Tuning an antibody Fv against SUMO3

Small ubiquitin-related modifier 3 (SUMO3) is a protein that cells attach to other proteins to regulate them. The site in question spans beta strands, a neighboring helix and the adjoining loops.

Target sequence: MSEEKPKEGVKTENDHINLKVAGQDGSVVQFKIKRHTPLSKLMKAYCERQGLSMRQIRFRFDGQPINETDTPAQLEMEDEDTIDVFQQQTGGVPESSLAGHSF

Starting antibody Fv: VH: EVQLLESGGGLVQPGGSLRLSCAASGFTVSDYRISWVRQAPGKGLEWVSSIGAGWGNTYYADSVKGRFTISRDNSKNTLYLQMNSLRAEDTAVYYCARLYPNDVDDDNFDAVWGQGTTVTVSS VL: QAVLTQPASLSASPGASASLTCTLRSGFNVGIFGIYWYQQKPGSPPQYLLRYKSDSDKQQGSGVPSRFSGSKDASANAGILLISGLQSEDEADYYCMILHNNRAVFGGGTKLTVL

The two are predicted to dock like this:
Amino acid sequence: MSEEKPKEGVKTENDHINLKVAGQDGSVVQFKIKRHTPLSKLMKAYCERQGLSMRQIRFRFDGQPINETDTPAQLEMEDEDTIDVFQQQTGGVPESSLAGHSF
Amino acid sequence: EVQLLESGGGLVQPGGSLRLSCAASGFTVSDYRISWVRQAPGKGLEWVSSIGAGWGNTYYADSVKGRFTISRDNSKNTLYLQMNSLRAEDTAVYYCARLYPNDVDDDNFDAVWGQGTTVTVSS
Amino acid sequence: QAVLTQPASLSASPGASASLTCTLRSGFNVGIFGIYWYQQKPGSPPQYLLRYKSDSDKQQGSGVPSRFSGSKDASANAGILLISGLQSEDEADYYCMILHNNRAVFGGGTKLTVL
């Protein structure tokens, strides 16, 4: 059992971390985010930077889908960790078939 | 105070080369995506190049790709734009700019533009 | 074809409102872009005004008066900069910008004359 809570209430809860977002095109975009901010905020910022809809892409950390309410703290992300982005296979697919975008 | 200061502009002949510098102060240049934006006399703003935060990728406008190279020296907190094979249409004021936030929690973001450095490409 | 189109000029009276448009080319949906706005006075670098994506996702530049605001007209596929209570010092060039494929894309600019 951990007697020590040095990370809990001091630096890590209030500290920003830098996360890399790696696209399939080889691009890497870096964002600064607080450890307790929902990752949906970073995902939205990435979509704006790329000019993409959230429906067109999926986000993964360590191979697992990132949920909109997940935080860097909850996923135990560290500074300079990488989020991977995968594009949905949407070539030739009507916009209506993208409704209810899956992750 | 957050500042960007460009230097290295001047008069150069077509086909020549010039290197612009952008010295940053008040923030760490590698924490942000920084852009070069140019403005030809009497014309609008044109994005030229960007370098991402960290060891991020470089990006170029089609009009300069293959001729211009953006780079960063973190030890000097400075960016560079190496301009080769210059053409008359490259004549412009060149701005170094931090155009949009990298910090998704920055509710008080403010863009930063340098004062610009003038490049004139003429025979 | 330009990605962003702005009218070359616009005039409005002091105290009135000006509505500056930034129209996206067909194939770009204004709803998914944050629209950035910059003001430039003669002989000076541009200055950041604001970013608008939606009423819940917007940001005002530091020291920019609340009489500057952003919106969108979805039927026109356009971002809008609204300047209310026009003052003589608002006479300037105004540029919109979006981000696409990690590139910044500027409109051609609108010269606002206050007379």

Numbering is sequential along each chain and follows no antibody scheme. Every structure and binding outcome here is a computational prediction, with nothing measured experimentally. Each mutant is made from, and compared with, the current lead, meaning the best design so far.

Is heavy-chain D105Y + light-chain G34Y a better binder, a worse binder, or equivalent?

Result: A far worse predicted binder. Heavy-chain D105 forms a salt bridge with target K41 and hydrogen bonds to target T37 and the K34 backbone, while light-chain G34 only grazes target E48. The mutant cannot be placed reliably, and either bulky tyrosine could be responsible.

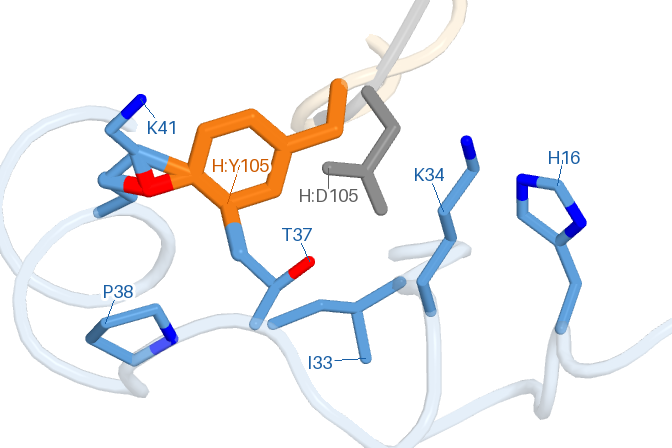
Heavy-chain D105Y, with the old side chain gray, the new one orange, and target residues including K34, T37 and K41 blue. Only one of the repeated predictions is pictured each time, with dashes for its possible hydrogen bonds; a bond that most other predictions lack is treated as absent in the text.

What is the expected outcome of heavy-chain G52S + Y100F?

Result: Diminished binding is predicted. Heavy-chain G52 has no consistent partner, and heavy-chain Y100 rests against target R49. Phenylalanine keeps the ring and drops the hydroxyl, but without a dependable model of this complex, the cause stays open.

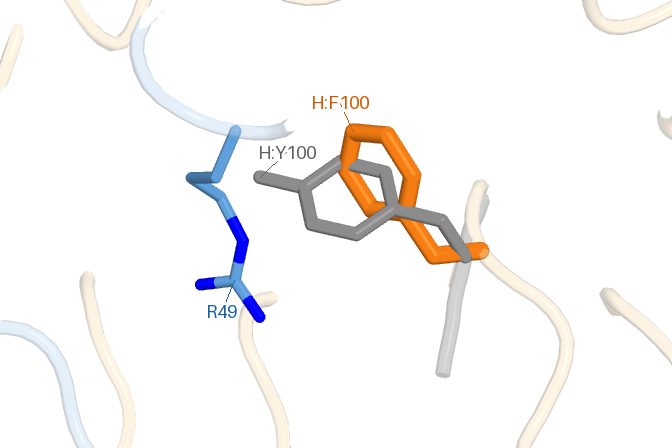
Heavy-chain Y100F beside target R49, with the mutant overlaid on the earlier pose.

What would you expect from heavy-chain W55E?

Result: Expect stronger binding. The tryptophan makes no lasting contact. Glutamate lies against target K20 and forms a salt bridge with it, while its backbone hydrogen bonds to target Q30. These gains seem to outweigh the nearby negative charge of target E80. This mutant becomes the current lead.

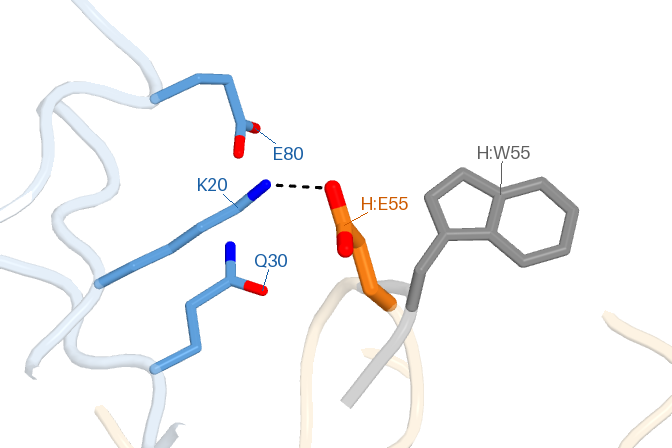
Heavy-chain W55E with target K20, Q30 and E80.

Is heavy-chain G54N + light-chain G34N better, worse, or equivalent?

Result: Far worse, by prediction. The asparagines press against target Q30 and E48, respectively, which the glycines only brush. The antibody shifts, and light-chain R51 loses its salt bridge to target E48. One or both positions may lack room for the added side chain.

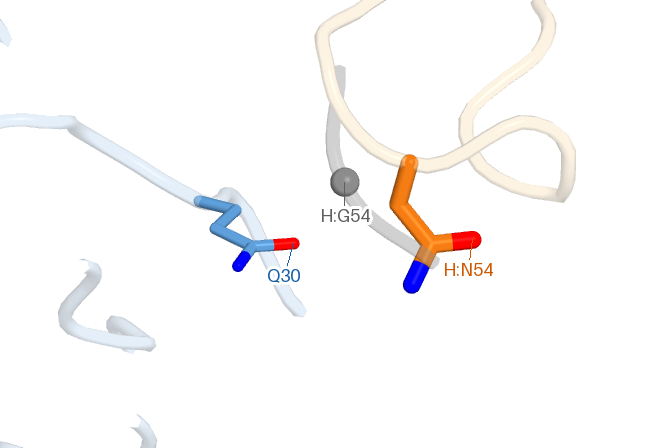
Heavy-chain G54N beside target Q30.

What is the expected outcome of heavy-chain D105T?

Result: Greatly diminished predicted binding. Threonine preserves the hydrogen bonds to target T37 and the K34 backbone, but gives up packing against T37 and the salt bridge to K41. Hydrogen bonding alone appears insufficient here.

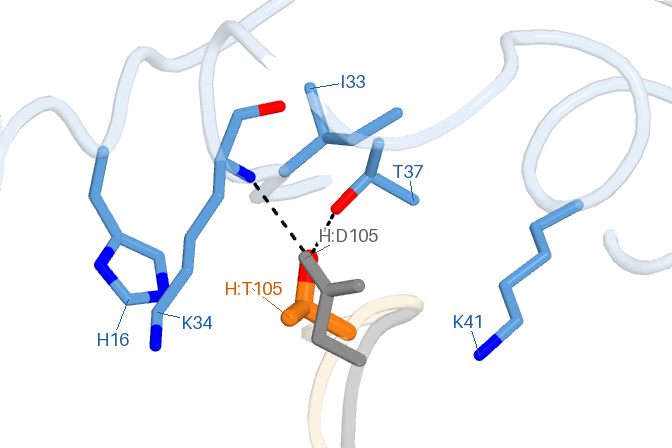
Heavy-chain D105T with target K34, T37 and K41.

What would you expect from heavy-chain D105E?

Result: Expect much weaker binding. Glutamate retains the charge and the contacts with target K34 and T37, yet it too misses the salt bridge to target K41. Being one carbon longer, it probably puts its charge in a less useful place.

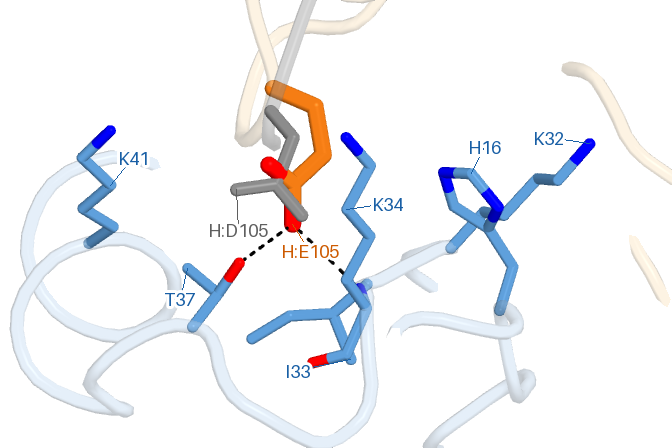
Heavy-chain D105E among target K34, T37 and K41.

Is heavy-chain E55H better, worse, or equivalent?

Result: A much worse binder in the model. Histidine loses the contacts with target K20 and Q30 and merely skims target V28. A mostly neutral ring is presumably a poor substitute for an acid facing a lysine.

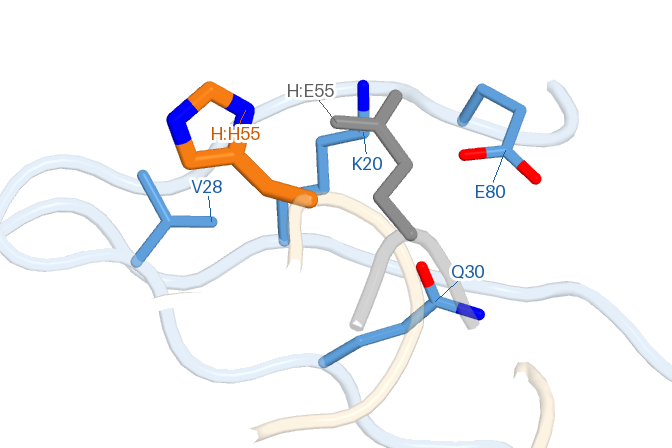
Heavy-chain E55H with target K20, V28, Q30 and E80.

What is the expected outcome of heavy-chain N102Q + light-chain N101Q?

Result: Predicted binding is about unchanged, and the current lead stays. The heavy-chain position bonds to target K32 and the light-chain position to target Q50, both backbone to backbone, which may explain the tolerance. A new hydrogen bond from heavy-chain Q102 to the target Q30 backbone brings no evident net gain.

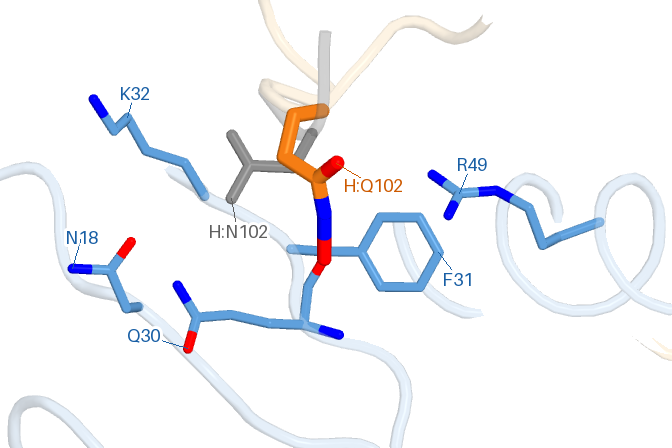
Heavy-chain N102Q with target Q30, K32 and R49.

What would you expect from heavy-chain D31N?

Result: Expect weaker binding. Both side chains sit at the fringe of target K32, so direct contacts explain little. Removing the negative charge may weaken a longer-range attraction to that lysine.

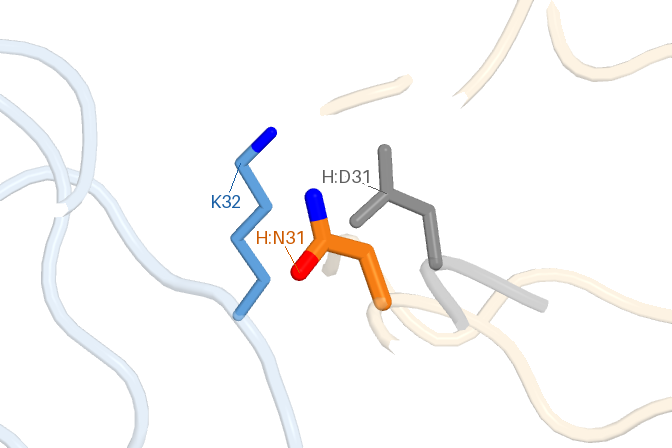
Heavy-chain D31N beside target K32.

Is heavy-chain D103T better, worse, or equivalent?

Result: Predicted to be far worse. Threonine still leans on target K32 but loses the hydrogen bond to target H16. Heavy-chain D105 also loses its salt bridge, suggesting that the original aspartate helps position this stretch of CDR-H3.

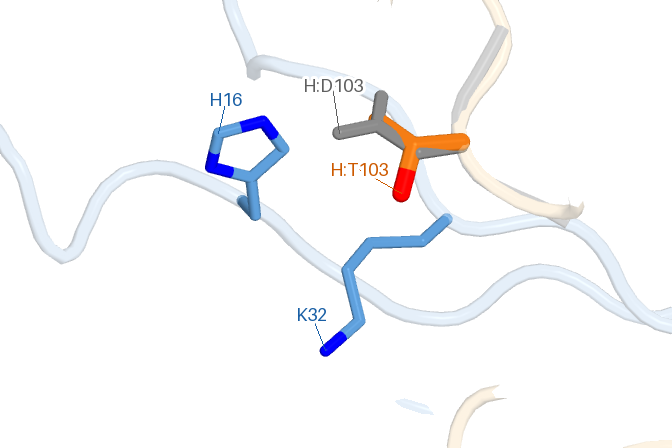
Heavy-chain D103T with target H16 and K32.

What is the expected outcome of heavy-chain D103S + light-chain N29L?

Result: Sharply diminished computed binding. Like threonine, serine keeps contact with target K32 and loses the bond to target H16. Light-chain position 29 makes no sustained contact either way. That points toward the lost aspartate, although this pair cannot isolate it.

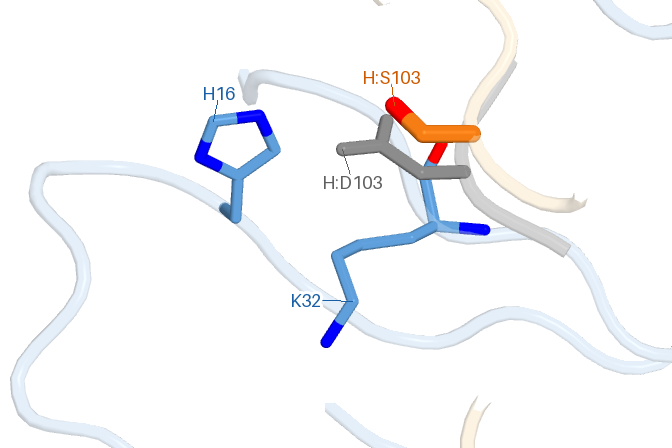
Heavy-chain D103S with target H16 and K32.

What would you expect from heavy-chain G54H + V104M?

Result: Expect much weaker binding. Heavy-chain V104 nestles among target F31, I33, K41 and L42, a largely hydrophobic pocket, while heavy-chain G54 just reaches target Q30. Either larger replacement might crowd the interface, but no trustworthy pose emerges to show which.

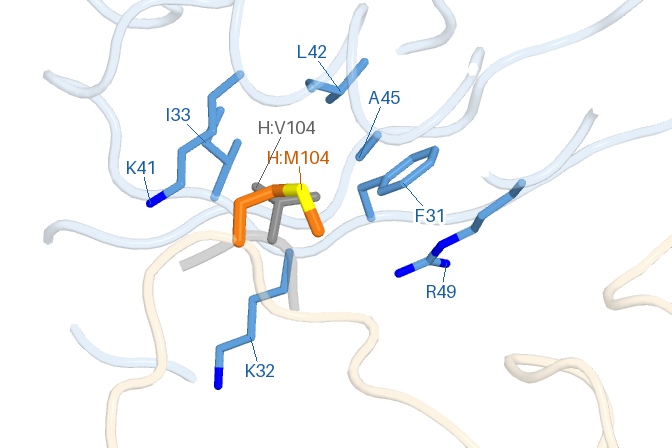
Heavy-chain V104M with target F31, I33, K41 and L42.

Is heavy-chain N102T better, worse, or equivalent?

Result: Roughly equivalent in prediction, so it is not kept. The backbone bond to target K32 again survives. Heavy-chain D105 loses its salt bridge while the light chain gains contacts with target E48 and R49, so losing that bridge is not always costly overall.

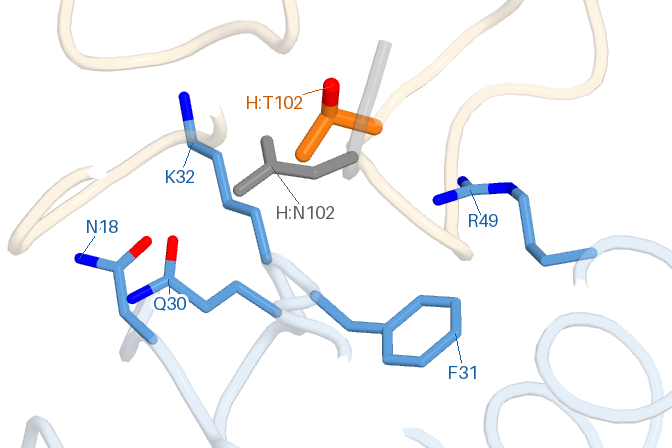
Heavy-chain N102T with target Q30, K32 and R49.

What is the expected outcome of heavy-chain E55K?

Result: Diminished binding in the model. The salt bridge to target K20 gives way to neighboring positive charges. Losing the acid plausibly hurts both this mutant and the histidine version, though the contacts do not explain why histidine fares worse.

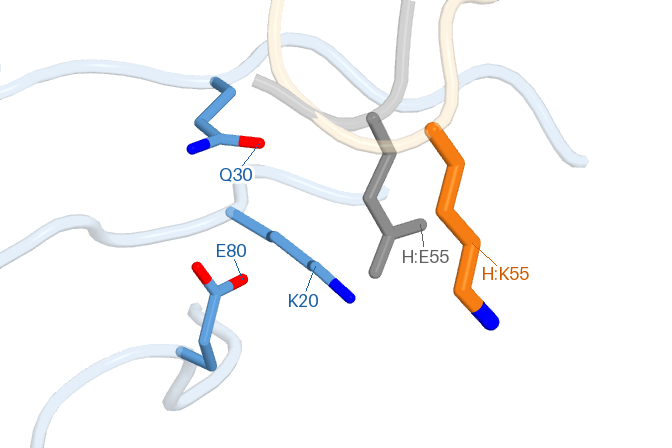
Heavy-chain E55K with target K20, Q30 and E80.

What would you expect from light-chain H100Y + N101G?

Result: Expect stronger binding. Where histidine only grazes target R49 through G51, tyrosine packs against target Q50 and F103. Glycine bonds through its backbone to target R49, whereas the asparagine bonded to Q50. The antibody also shifts, trading several heavy-chain contacts. A larger ring and a more flexible backbone may both help, but their effects cannot be separated. Both join the current lead.

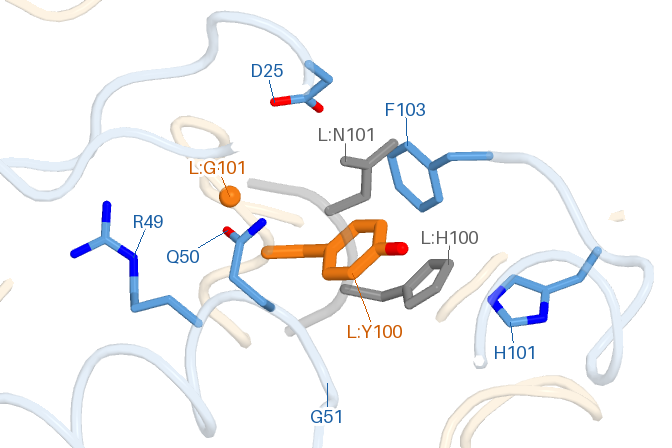
Light-chain H100Y + N101G with target R49, Q50, G51 and F103.

Is heavy-chain D107M + light-chain R51Y better, worse, or equivalent?

Result: A worse predicted binder. Tyrosine replaces the arginine's salt bridge to target E48 with a hydrogen bond, and methionine loses the aspartate's faint contact with target K41. Each mutation removes a charge complementary to the target, so either could contribute.

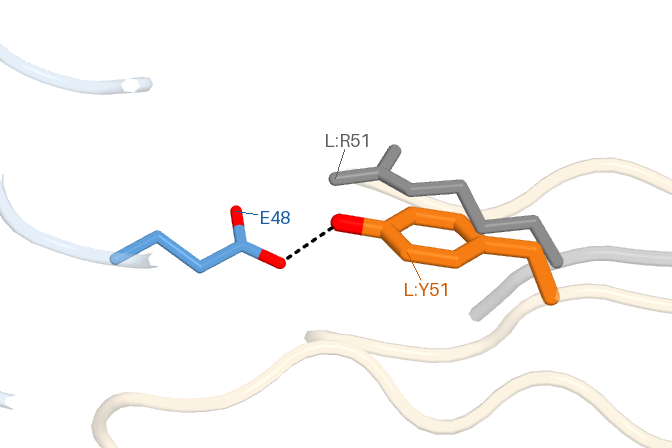
Light-chain R51Y beside target E48.

What is the expected outcome of heavy-chain R33D?

Result: Improved binding is predicted. Arginine holds a positive charge near target R49, and aspartate turns that likely repulsion into a salt bridge. As the pose adjusts, heavy-chain D31 gains its own salt bridge to target K32. The mutation is kept.

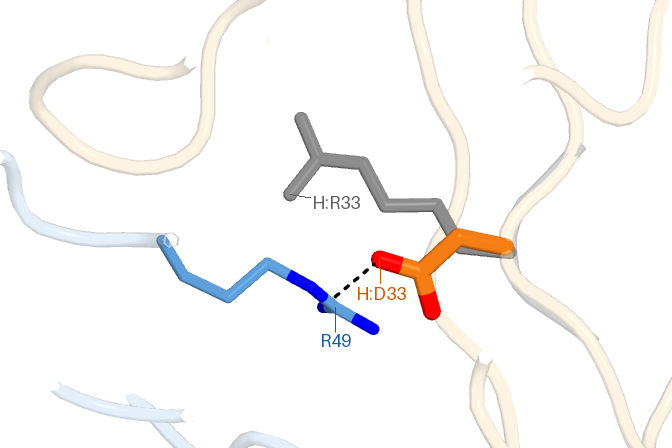
Heavy-chain R33D beside target R49, with the old binder overlaid on the new pose.

The best design overall combines heavy-chain R33D + W55E with light-chain H100Y + N101G. It is predicted to bind far better than the start, and its interface is modelled with confidence.

Final sequence: VH: EVQLLESGGGLVQPGGSLRLSCAASGFTVSDYDISWVRQAPGKGLEWVSSIGAGEGNTYYADSVKGRFTISRDNSKNTLYLQMNSLRAEDTAVYYCARLYPNDVDDDNFDAVWGQGTTVTVSS VL: QAVLTQPASLSASPGASASLTCTLRSGFNVGIFGIYWYQQKPGSPPQYLLRYKSDSDKQQGSGVPSRFSGSKDASANAGILLISGLQSEDEADYYCMILYGNRAVFGGGTKLTVL

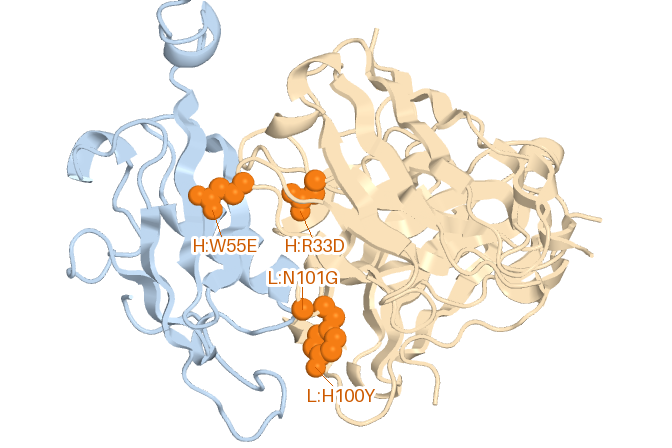
The final complex, with the target pale blue, the binder pale orange, and side chains that differ from the start as orange spheres.

The predictions favor a binder that meets this target's basic residues with acids: heavy-chain D31 for target K32, heavy-chain D33 for target R49, and heavy-chain E55 for target K20. In CDR-H3, they favor aspartate at heavy-chain 103 and 105, facing target H16 and K41, with a compact valine between them filling the hydrophobic pocket. Heavy-chain 102 works mainly through its backbone and accepts other polar side chains.

On the light chain, the favored design keeps R51 opposite target E48 and pairs Y100 with G101 near the end of the target helix, although that tyrosine's packing is not a steady feature of the final model. The predictions argue against removing the interface acids, lengthening heavy-chain D105, or placing positive charge beside target K20 or R49. More tentatively, since the evidence comes from paired mutations, they also discourage enlarging heavy-chain G54 or light-chain G34.